The residue that gives this site its character is an arginine, the only one in the patch. It sits on a target helix, beside a strand and a loop that are mostly greasy, and it offers a positive charge that a binder can answer with acids or cover with an aromatic ring. The target is glucosamine--fructose-6-phosphate aminotransferase from Pseudomonadota, and the chain shown may be only one domain of it. The binder is a nanobody of 125 residues. Both chains are numbered sequentially from their first residue, so the nanobody numbers don't follow an antibody scheme.

Target sequence: MSEKFPMILLPASVGAWGADAFSSTLKAELERLRSDVLPIAHAVGAGNRLDDSDLGIIVNEVRSDESRIYARVGVFFAEIIDCVTCGGGSGMRDEAYCELSVTIDRATGEAGFVPL

Starting binder sequence: QVQLQESGGGLVQAGGSLRLSCAASGRTSSLDGMGWFRKAPGKEREFVAAIYTDETEPYYADSVKGRFAFSRDNAKNTVYLQMNSLKPEDTAVYYCVAFRYRYDSNGYLYTDFYWGQGTQVTVSS

A model of the two together, with the target as the first chain:
Amino acid sequence: MSEKFPMILLPASVGAWGADAFSSTLKAELERLRSDVLPIAHAVGAGNRLDDSDLGIIVNEVRSDESRIYARVGVFFAEIIDCVTCGGGSGMRDEAYCELSVTIDRATGEAGFVPL
Amino acid sequence: QVQLQESGGGLVQAGGSLRLSCAASGRTSSLDGMGWFRKAPGKEREFVAAIYTDETEPYYADSVKGRFAFSRDNAKNTVYLQMNSLKPEDTAVYYCVAFRYRYDSNGYLYTDFYWGQGTQVTVSS
């Protein structure tokens, strides 16, 4: 049985396709949706917590064909490491990064995300 | 649960205009946005326009930019699609949608759609 990530609607990004502002629009739309949209929990170490309060997106590569838009995006975020020796038992914030492959259907605006 | 009721479809000559309406009722406070899709015979459904609940500017598919205008009346929980300069290729069933982003049982995010019944728009040459 093949597995497929569920698709999510990105109305701003699909609407910006063909305009100079596509990459900045994709960045802004993904930053608004944060970890609610982005499958980045796998980049967090075991036992650590994801902190997406300052999440950032960089669009590294964009290409398309007649039906799909393909983007490689980098995600900057943080993980909280609960450590008893880290300043009196408070968690430590550590920078984290991962890349995602984003595929957007040009007709429907629905997108899939795959961790790289 | 959200119910959507479209109206305003019909038959129009090429170059003409139509205005679609969609009234939402039920539990609308948790929605992330509203919009329009269309489906023509033999074709997959197509995004037309949408707006996020917390924004004031709509987004459009490239094929309708400059011709269609999306608007929202929050007091009436109603969205509108003003369709100008209509072409035969705009012929389709137009669906009002409301959407919310949700997690499935595997922890993956998806768009949960509520669909209207659809309204036929036919553009004759």
């Amino acid at each position: 049985m093949s597995e497929k990530f569920p698709m999510i609607l990105l109305p701003a990004s699909v609407g910006a396709w063909g305009a100079d502002a596509f990459s900045s629009t994709l960045k802004a739309e993904l930053e608004r949706l944060r970890s609610d949209v982005l499958p980045i929990a796998h980049a967090v170490g075991a036992g650590n917590r994801l902190d997406d309060s300052d999440l950032g997106i960089i669009v590294n590569e964009v290409r398309s064909d007649e039906s799909r838009i393909y983007a490689r995006v980098g995600v900057f975020f943080a993980e909280i490491i609960d450590c008893v020796t880290c300043g009196g038992g408070s968690g430590m914030r550590d920078e984290a990064y991962c890349e995602l492959s984003v595929t957007i259907d040009r007709a429907t605006g629905e997108a899939g995300f795959v961790p790289l | 649960q959200v119910q959507l009721q479209e109206s305003g479809g019909g038959l129009v000559q090429a170059g003409g205009s139509l205005r679609l309406s969609c009234a939402a009722s039920g539990r609308t406070s948790s929605l992330d946005g509203m919009g329009w899709f269309r489906k023509a015979p033999g074709k997959e459904r197509e995004f037309v326009a949408a707006i996020y609940t917390d924004e004031t500017e709509p987004y459009y598919a490239d094929s309708v930019k400059g011709r269609f205008a999306f608007s929202r009346d929050n007091a009436k929980n109603t969205v509108y699609l003003q369709m100008n300069s209509l072409k035969p290729e705009d012929t389709a069933v137009y669906y009002c949608v409301a959407f919310r982003y949700r997690y499935d049982s595997n922890g993956y995010l998806y768009t949960d759609f509520y669909w209207g019944q659809g309204t036929q728009v036919t553009v004759s040459s």

All structures and all verdicts on binding below came from computation, and none was measured in a laboratory.

The arginine is the target's Arg32. In the starting model, Glu55 in the binder's CDR2 formed a salt bridge with it, while Tyr52, also in CDR2, lay over Arg32 and Pro11 and hydrogen-bonded to Glu29. Tyr59 covered Pro11 and Ala12. The long CDR3 ran along the target's first strand and the loop after it. There, Thr111 paired backbone to backbone with Met7, and its side chain hydrogen-bonded to the backbone of Leu9. Tyr101 and Leu109 sat on Ile8, and Tyr103 reached Ser35 and Asp36. From the framework, Phe47 filled in around Pro11, Val14 and Thr108, and Arg45 formed a salt bridge with Glu110. One flaw was visible: the binder's Glu44 sat close to the target's Asp105, a residue of the same charge. This design was the first current lead.

Tyr101→Trp changed a CDR3 residue over the target's Ile8 and Leu33. Grafting it onto the current lead was predicted to loosen the grip on the target severely. Tyr101 had touched both residues and also hydrogen-bonded through its side chain to the backbone of Leu9. Trp101 kept the greasy contacts but lost that hydrogen bond, and nearby Tyr110 came away from Pro6. The missing polar contact probably mattered more than the larger ring. The mutation was dropped.

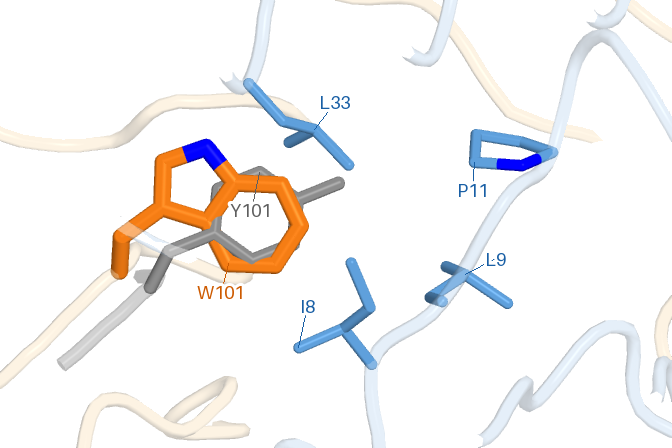
Tyr101→Trp in close-up, with the old side chain in gray, the new one in orange and the target's Ile8, Leu9, Pro11 and Leu33 in blue. In every panel, a dashed line is a polar contact in that particular model; the text counts only contacts that most of the models share.

The next mutant, Tyr108→Ser + Leu109→Ile, altered two neighbors in CDR3. Once the pair was introduced, the interaction was predicted to persist essentially unaltered. Ser108 still touched Pro6, as the tyrosine had, and Ile109 covered the same Ile8, Asp36 and Val37 as Leu109. Leucine and isoleucine are close in size and greasiness, which likely explains the even result. The current lead stayed as it was.

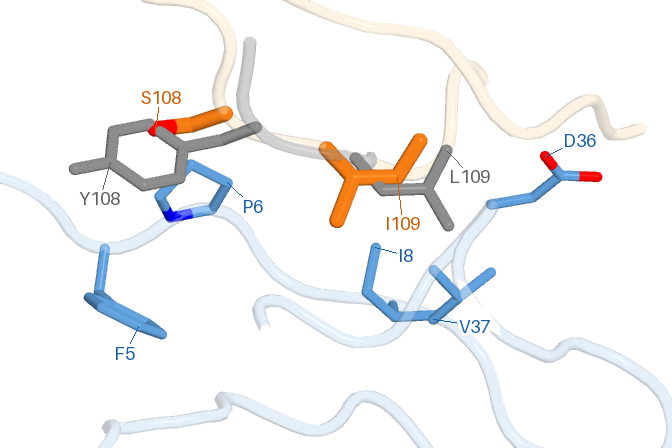
Tyr108→Ser and Leu109→Ile beside the target's Phe5, Pro6, Ile8, Asp36 and Val37.

Tyr52→Asn + Tyr110→Ile replaced one aromatic residue in CDR2 and one in CDR3. The computed verdict was a far worse binder. Tyr52 had covered Pro11, Glu29 and Arg32 and hydrogen-bonded to Glu29, while Tyr110 had rested on Pro6. For the mutant, the model settled on no trustworthy arrangement, so there were no new contacts to compare. Asparagine is too small to replace the ring over Pro11 and Arg32, a plausible cause, but the two mutations were not separated. Neither was kept.

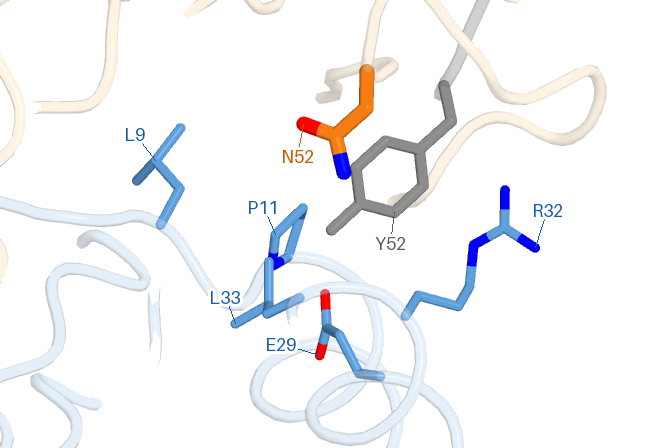
Tyr52→Asn next to the target's Leu9, Pro11, Glu29, Arg32 and Leu33.

Asn106→Asp added a negative charge near the tip of CDR3. This variant of the binder was predicted to keep its affinity, with no clear change either way. Asn106 had made no lasting contact, whereas Asp106 formed a salt bridge with the target's Lys4. Tyr52 also picked up Leu33, but Tyr103 left Asp36 and Tyr110 left Pro6. The new charge pair may simply have been offset by those losses. The mutation was not carried forward.

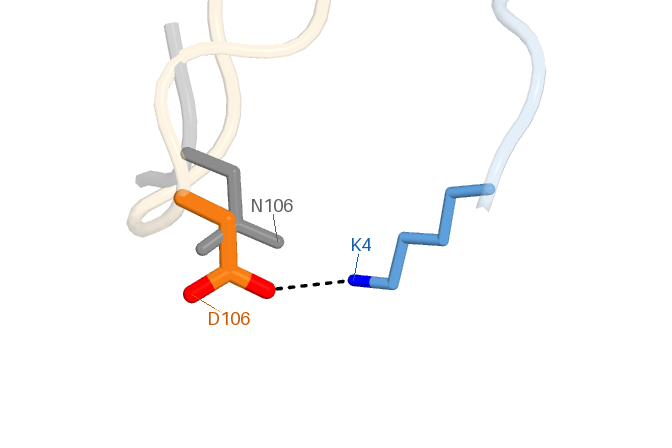
Asn106→Asp facing the target's Lys4.

Tyr103→Arg + Phe113→Tyr changed two CDR3 residues at opposite ends of the loop's contact with the target. Grafting them onto the current lead was predicted to improve its grip. Tyr103 had hydrogen-bonded to the backbone of Ser35 and Asp36. Arg103 kept the link to the Asp36 backbone and added a salt bridge with that residue's acidic side chain. Tyr113 stayed on Leu9 and Glu110, as Phe113 had, and gained a hydrogen bond to Glu110. Both changes plausibly helped by giving an acidic target residue a better partner, though their shares can't be told apart. Both were kept, making this the current lead.

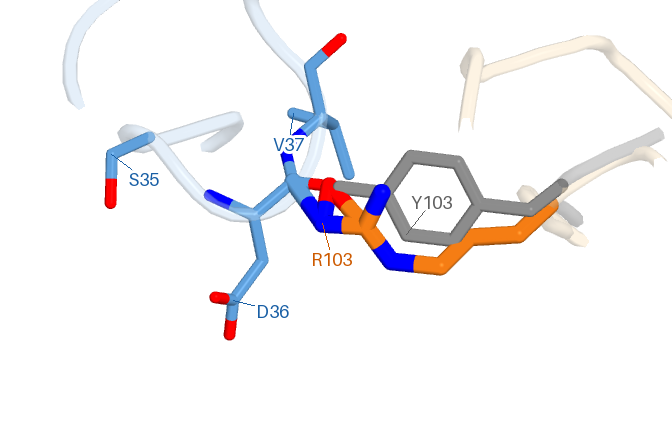
Tyr103→Arg near the target's Ser35, Asp36 and Val37.

Ala50→Ile + Asp54→Asn worked on CDR2, over Pro11 and Arg32. Once they were introduced, the interaction was predicted to weaken. Ile50 still touched Pro11, as the alanine had. At position 54, a salt bridge with Arg32 became a hydrogen bond. Elsewhere, Phe47 lost Pro11 and Arg103 lost its hydrogen bond to the Asp36 backbone, while Glu46 gained Ala107. Losing a negative charge opposite Arg32 is a likely contributor, but the bulkier residue at 50 could be one too. The lead was left unchanged.

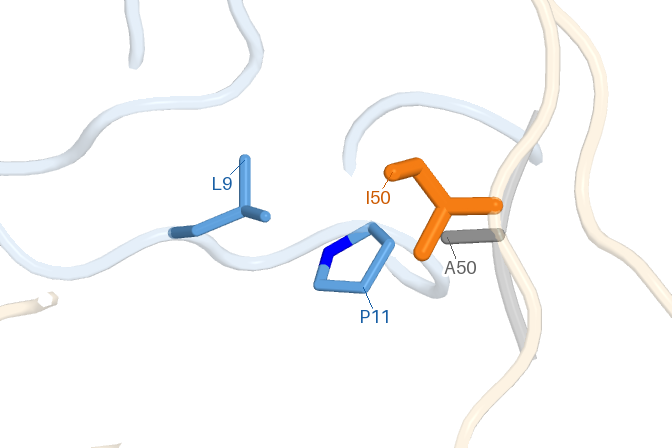
Ala50→Ile against the target's Leu9 and Pro11.

Ala50→Trp + Arg103→Thr put a large ring in CDR2 and removed a charge from CDR3. The prediction was a far worse binder. Trp50 still met Pro11, but Thr103 made no steady contact where Arg103 had held Asp36. The whole binder also shifted on the target: Phe37 and Phe47 both left Thr108, while Phe47, Tyr59 and Tyr101 found new neighbors in Gly15, Thr25 and Arg32. Losing the charge opposite Asp36 may have contributed, as may crowding from the tryptophan; the mutant doesn't separate them. Both mutations were discarded.

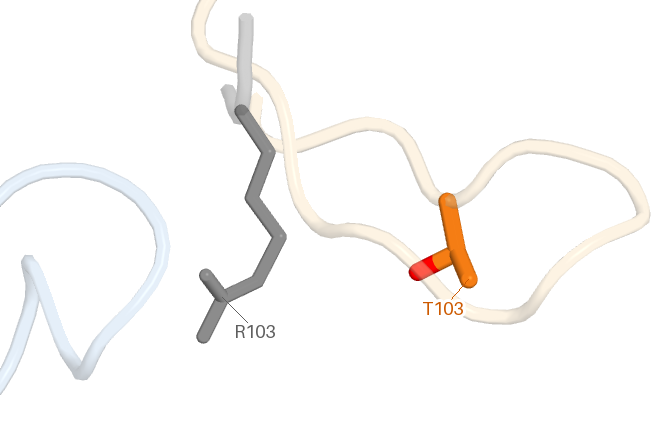
Arg103→Thr, with the old binder laid onto the new pose; no target residue is close enough to be drawn.

Thr111→Leu replaced a small polar residue in the part of CDR3 that pairs with the target's first strand. This variant was predicted to lose affinity, and by a wide margin. Thr111 had paired through its backbone with Met7, hydrogen-bonded through its side chain to the backbone of Leu9, and touched Leu9 as well. With leucine, no reliable placement emerged. Leucine's side chain can't form hydrogen bonds, so the lost polar link to Leu9 is a reasonable suspect. Threonine stayed in the lead.

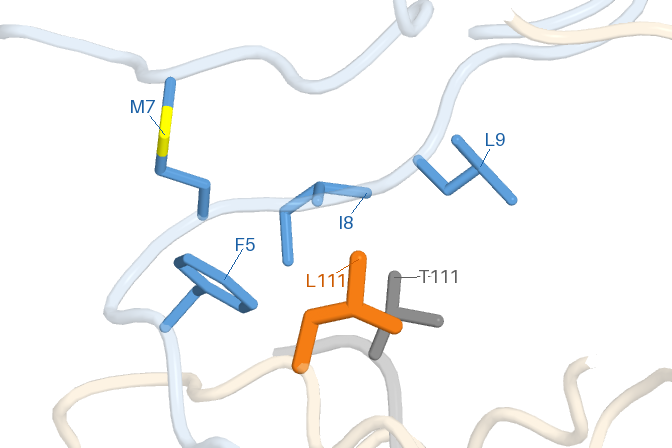
Thr111→Leu beside the target's Phe5, Met7, Ile8 and Leu9.

Tyr59→Ile + Leu109→Tyr altered one residue in CDR2 and one in CDR3. Grafting the pair onto the current lead was predicted to leave its grip about the same. Ile59 covered Pro11 and Ala12 just as Tyr59 had. Tyr109 spread much further than Leu109, touching Ile8, Asp36, Val37, Leu38 and Pro39 and hydrogen-bonding to the backbone of Ser35, while Arg103 lost its hydrogen bond to the Asp36 backbone. Why so many added contacts brought no predicted gain is not clear from the model. Neither mutation was adopted.

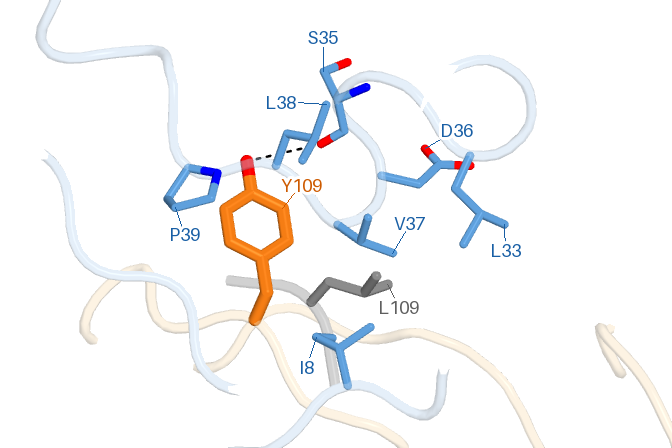
Leu109→Tyr among the target's Ile8, Leu33, Ser35, Asp36, Val37, Leu38 and Pro39.

Tyr52→Arg + Arg103→Ile added a positive charge in CDR2 and took one away from CDR3. Once they were introduced, the interaction was predicted to weaken drastically. Tyr52 had lain over Pro11 and Arg32 and hydrogen-bonded to Glu29, and Arg103 had paired with Asp36. The model found no dependable pose for the mutant. An arginine at 52 would bring like charge toward Arg32, and an isoleucine at 103 can't answer Asp36, so either could be to blame. The lead kept both original residues.

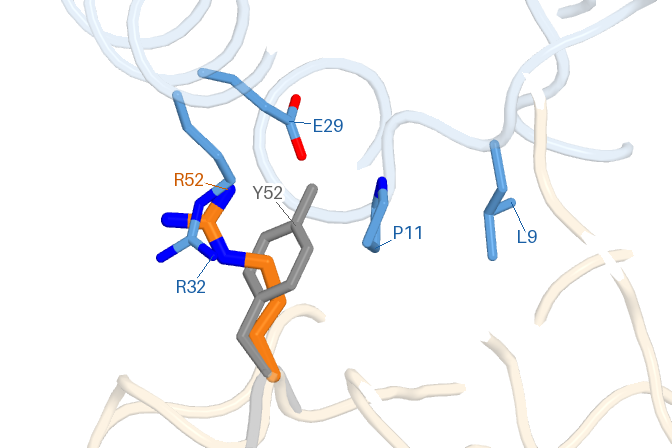
Tyr52→Arg, with the variant laid onto the earlier design's pose, near the target's Leu9, Pro11, Glu29 and Arg32.

Tyr59→Arg + Thr111→Ser changed CDR2 over Pro11 and the strand-pairing part of CDR3. The computed result was a much worse binder. On paper, little had moved: Arg59 still touched Pro11 and Ala12, and Ser111 kept both the backbone pairing with Met7 and the side-chain hydrogen bond to the Leu9 backbone. What disappeared was threonine's contact with Leu9. That loss seems small for so large a drop, so the contacts don't fully explain it. Neither mutation went forward.

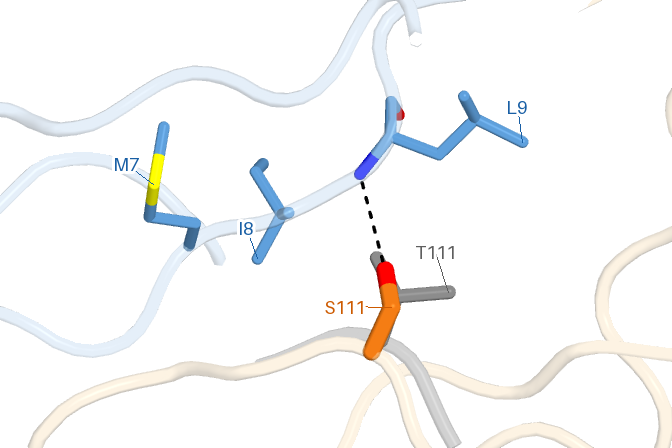
Thr111→Ser beside the target's Met7, Ile8 and Leu9.

Leu109→Pro was a single change in CDR3, near Ile8 and Val37. This variant of the binder was predicted to gain affinity. The contacts alone wouldn't suggest it: Leu109 had touched both Ile8 and Val37, Pro109 touched only Val37, and Arg103 lost its hydrogen bond to the Asp36 backbone. Proline restricts the backbone, so a stiffer loop may have made up for the thinner contact, but the model doesn't show this directly. The mutation was kept, and the mutant became the current lead.

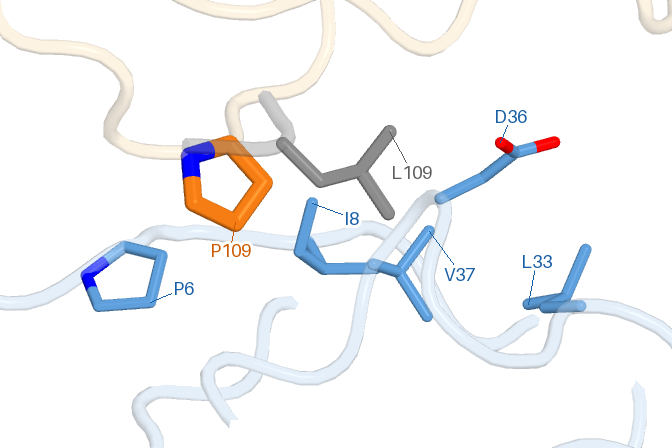
Leu109→Pro near the target's Pro6, Ile8, Leu33, Asp36 and Val37.

Tyr52→Trp + Tyr59→Gln changed the two CDR2 tyrosines that met at Pro11. Grafting them onto the current lead was predicted to loosen its grip severely. Tyr52 had touched Pro11, Arg32 and Leu33 and hydrogen-bonded to Glu29, while Tyr59 had covered Pro11 and Ala12. The mutant had no pose worth trusting. Tryptophan keeps an aromatic ring but is larger and lacks tyrosine's hydroxyl, and glutamine gives up the ring altogether, so the fault can't be assigned to one of them. Both tyrosines stayed.

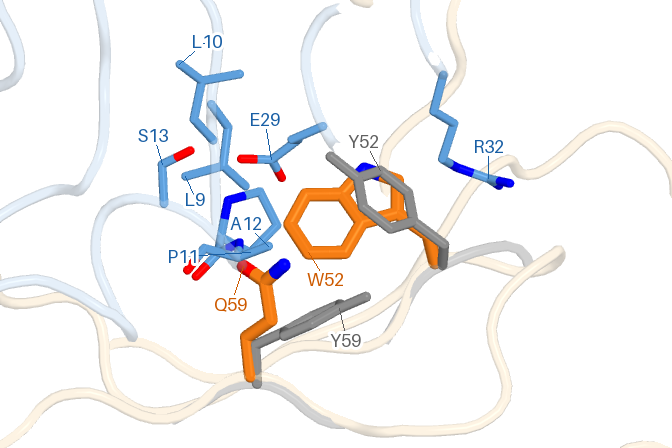
Tyr52→Trp and Tyr59→Gln, with the variant laid onto the earlier design's pose, near the target's Leu9, Leu10, Pro11, Ala12, Ser13, Glu29 and Arg32.

Asp104→Asn + Tyr108→Glu altered the outer part of CDR3. Once they were introduced, the interaction was predicted to carry on much as before. Neither original residue had a steady hold on the target. Asn104 only grazed Lys4, and Glu108 touched Pro6, a residue with no charge for the glutamate to pair with. Such marginal contacts probably counted for little. The lead was not updated.

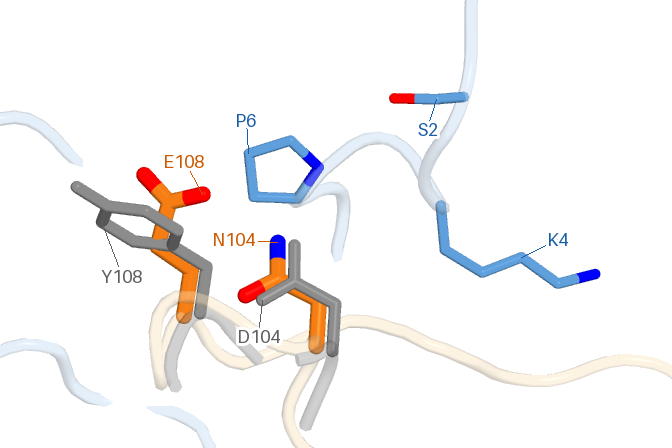
Asp104→Asn and Tyr108→Glu near the target's Ser2, Lys4 and Pro6.

Tyr110→Phe removed a single hydroxyl group in CDR3. No real change in binding was predicted. Tyr110 had only skimmed Met7 and Ile8, whereas Phe110 settled on Pro6, and Tyr108 joined it there. The ring was preserved and the hydroxyl had made no hydrogen bond to the target, which fits the flat outcome. Tyrosine remained in the lead.

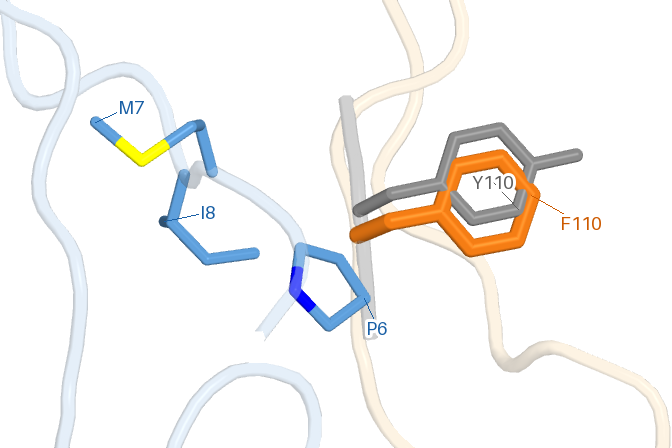
Tyr110→Phe near the target's Pro6, Met7 and Ile8.

Tyr101→His + Gly107→Tyr returned to the position over Ile8 and also gave the tip of CDR3 a side chain. This variant was predicted to gain affinity. His101 stayed on Ile8 and Leu33 and kept the side-chain hydrogen bond to the Leu9 backbone, giving up only Val37. Tyr107 brushed Pro39 and Ala41, where glycine had reached nothing. Arg45 added a salt bridge with Glu3, and Arg103 rested on Asp36 and Val37, though Pro109 left Val37. The extra charge pair may have helped, but the gain can't be credited to either mutation alone. Both were kept in the new current lead.

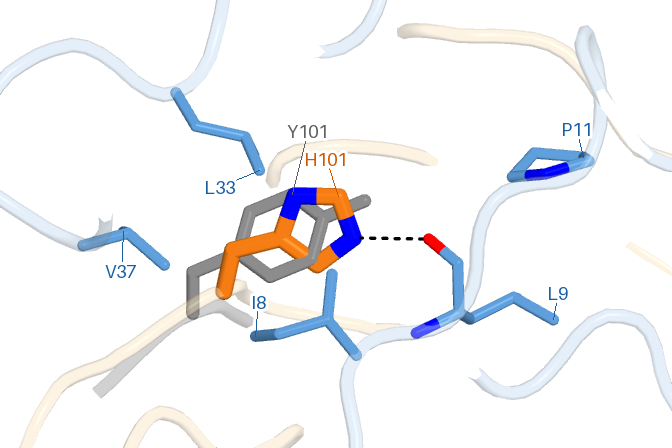
Tyr101→His near the target's Ile8, Leu9, Pro11, Leu33 and Val37.

Tyr52→Lys + Tyr110→Val again paired a CDR2 change with one in CDR3. Grafting them onto the current lead was predicted to cost it most of its grip. Tyr52 had covered Pro11, Glu29 and Arg32 and hydrogen-bonded to Glu29, and Tyr110 had rested on Lys4. No believable pose came back for the mutant. A lysine facing Arg32 would set like charges against each other, a likely problem, although losing the ring at 110 may also have counted. Neither mutation was kept.

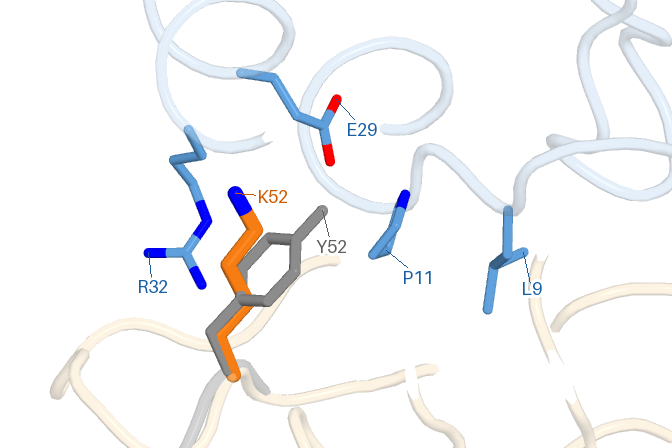
Tyr52→Lys, with the variant laid onto the earlier design's pose, near the target's Leu9, Pro11, Glu29 and Arg32.

Pro109→Val tested the proline now in the lead. Once it was introduced, the interaction was predicted to weaken greatly. Pro109 had touched Ile8, Pro39 and the target's Phe113. Val109 kept Ile8, added Val37 and paired through its backbone with Met7, but lost the other two. Further off, the Arg45 salt bridge with Glu3 disappeared, as did the hydrogen bond from Arg103 to the Leu38 backbone and the backbone pairing of Thr111 with Phe5. A looser loop without proline would fit this spread of losses. Proline stayed.

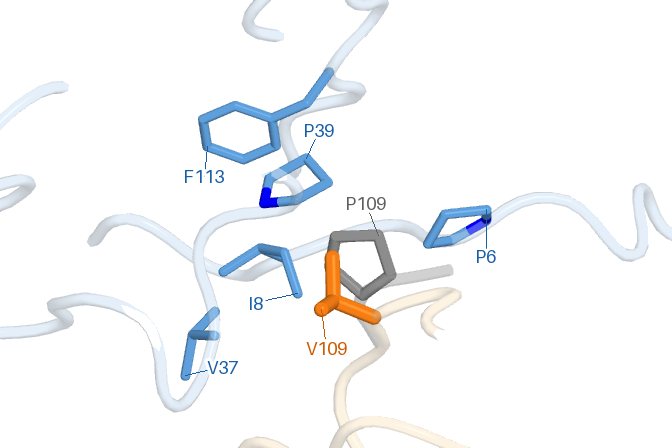
Pro109→Val near the target's Pro6, Ile8, Val37, Pro39 and Phe113.

The overall best was therefore the mutant that added Tyr101→His + Gly107→Tyr. It also carried Tyr103→Arg, Phe113→Tyr and Leu109→Pro, and it was predicted to bind far better than the starting design.

Final binder sequence: QVQLQESGGGLVQAGGSLRLSCAASGRTSSLDGMGWFRKAPGKEREFVAAIYTDETEPYYADSVKGRFAFSRDNAKNTVYLQMNSLKPEDTAVYYCVAFRHRRDSNYYPYTDYYWGQGTQVTVSS

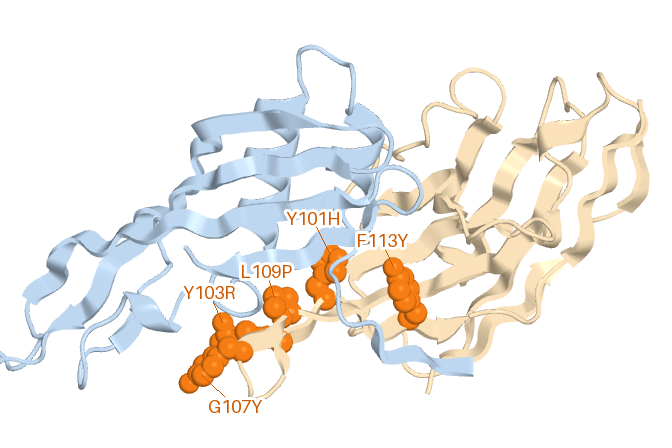
The whole final complex, with the target in pale blue, the binder in pale orange and the side chains that differ from the start as orange spheres.

Taken together, the predictions favored a binder that covered the target's Pro11 and Arg32 from CDR2 while CDR3 ran along the first strand and the loop after it. Position 52 called for tyrosine, a ring that also hydrogen-bonds to Glu29. Asparagine, arginine, tryptophan and lysine all came out far worse there, although each arrived with a second mutation. Acids at 54 and 55 suited Arg32. Alanine at 50 looked safer than isoleucine or tryptophan, again with partners clouding the evidence. Position 59 accepted isoleucine, so grease over Pro11 seemed to be enough; arginine and glutamine appeared only in failed pairs.

In CDR3, position 101 needed a side chain that could hydrogen-bond to the Leu9 backbone while resting on Ile8, as tyrosine and histidine did and tryptophan did not. Threonine was the best choice seen at 111: leucine failed by itself, and serine failed alongside another change. Arginine at 103 suited the acidic Asp36, and tyrosine at 113 suited Glu110, though they were introduced together. Proline at 109 had the clearest support, since putting it in helped and taking it out hurt.

Positions 104, 106, 108 and 110 offered little to gain in the changes tried, even when one created a new salt bridge with Lys4. The main things to avoid were positive charge near Arg32, loss of the polar links to Leu9, and trading proline at 109 for a more flexible residue. Glu44, still close to the like-charged Asp105, was never varied and remains an open question.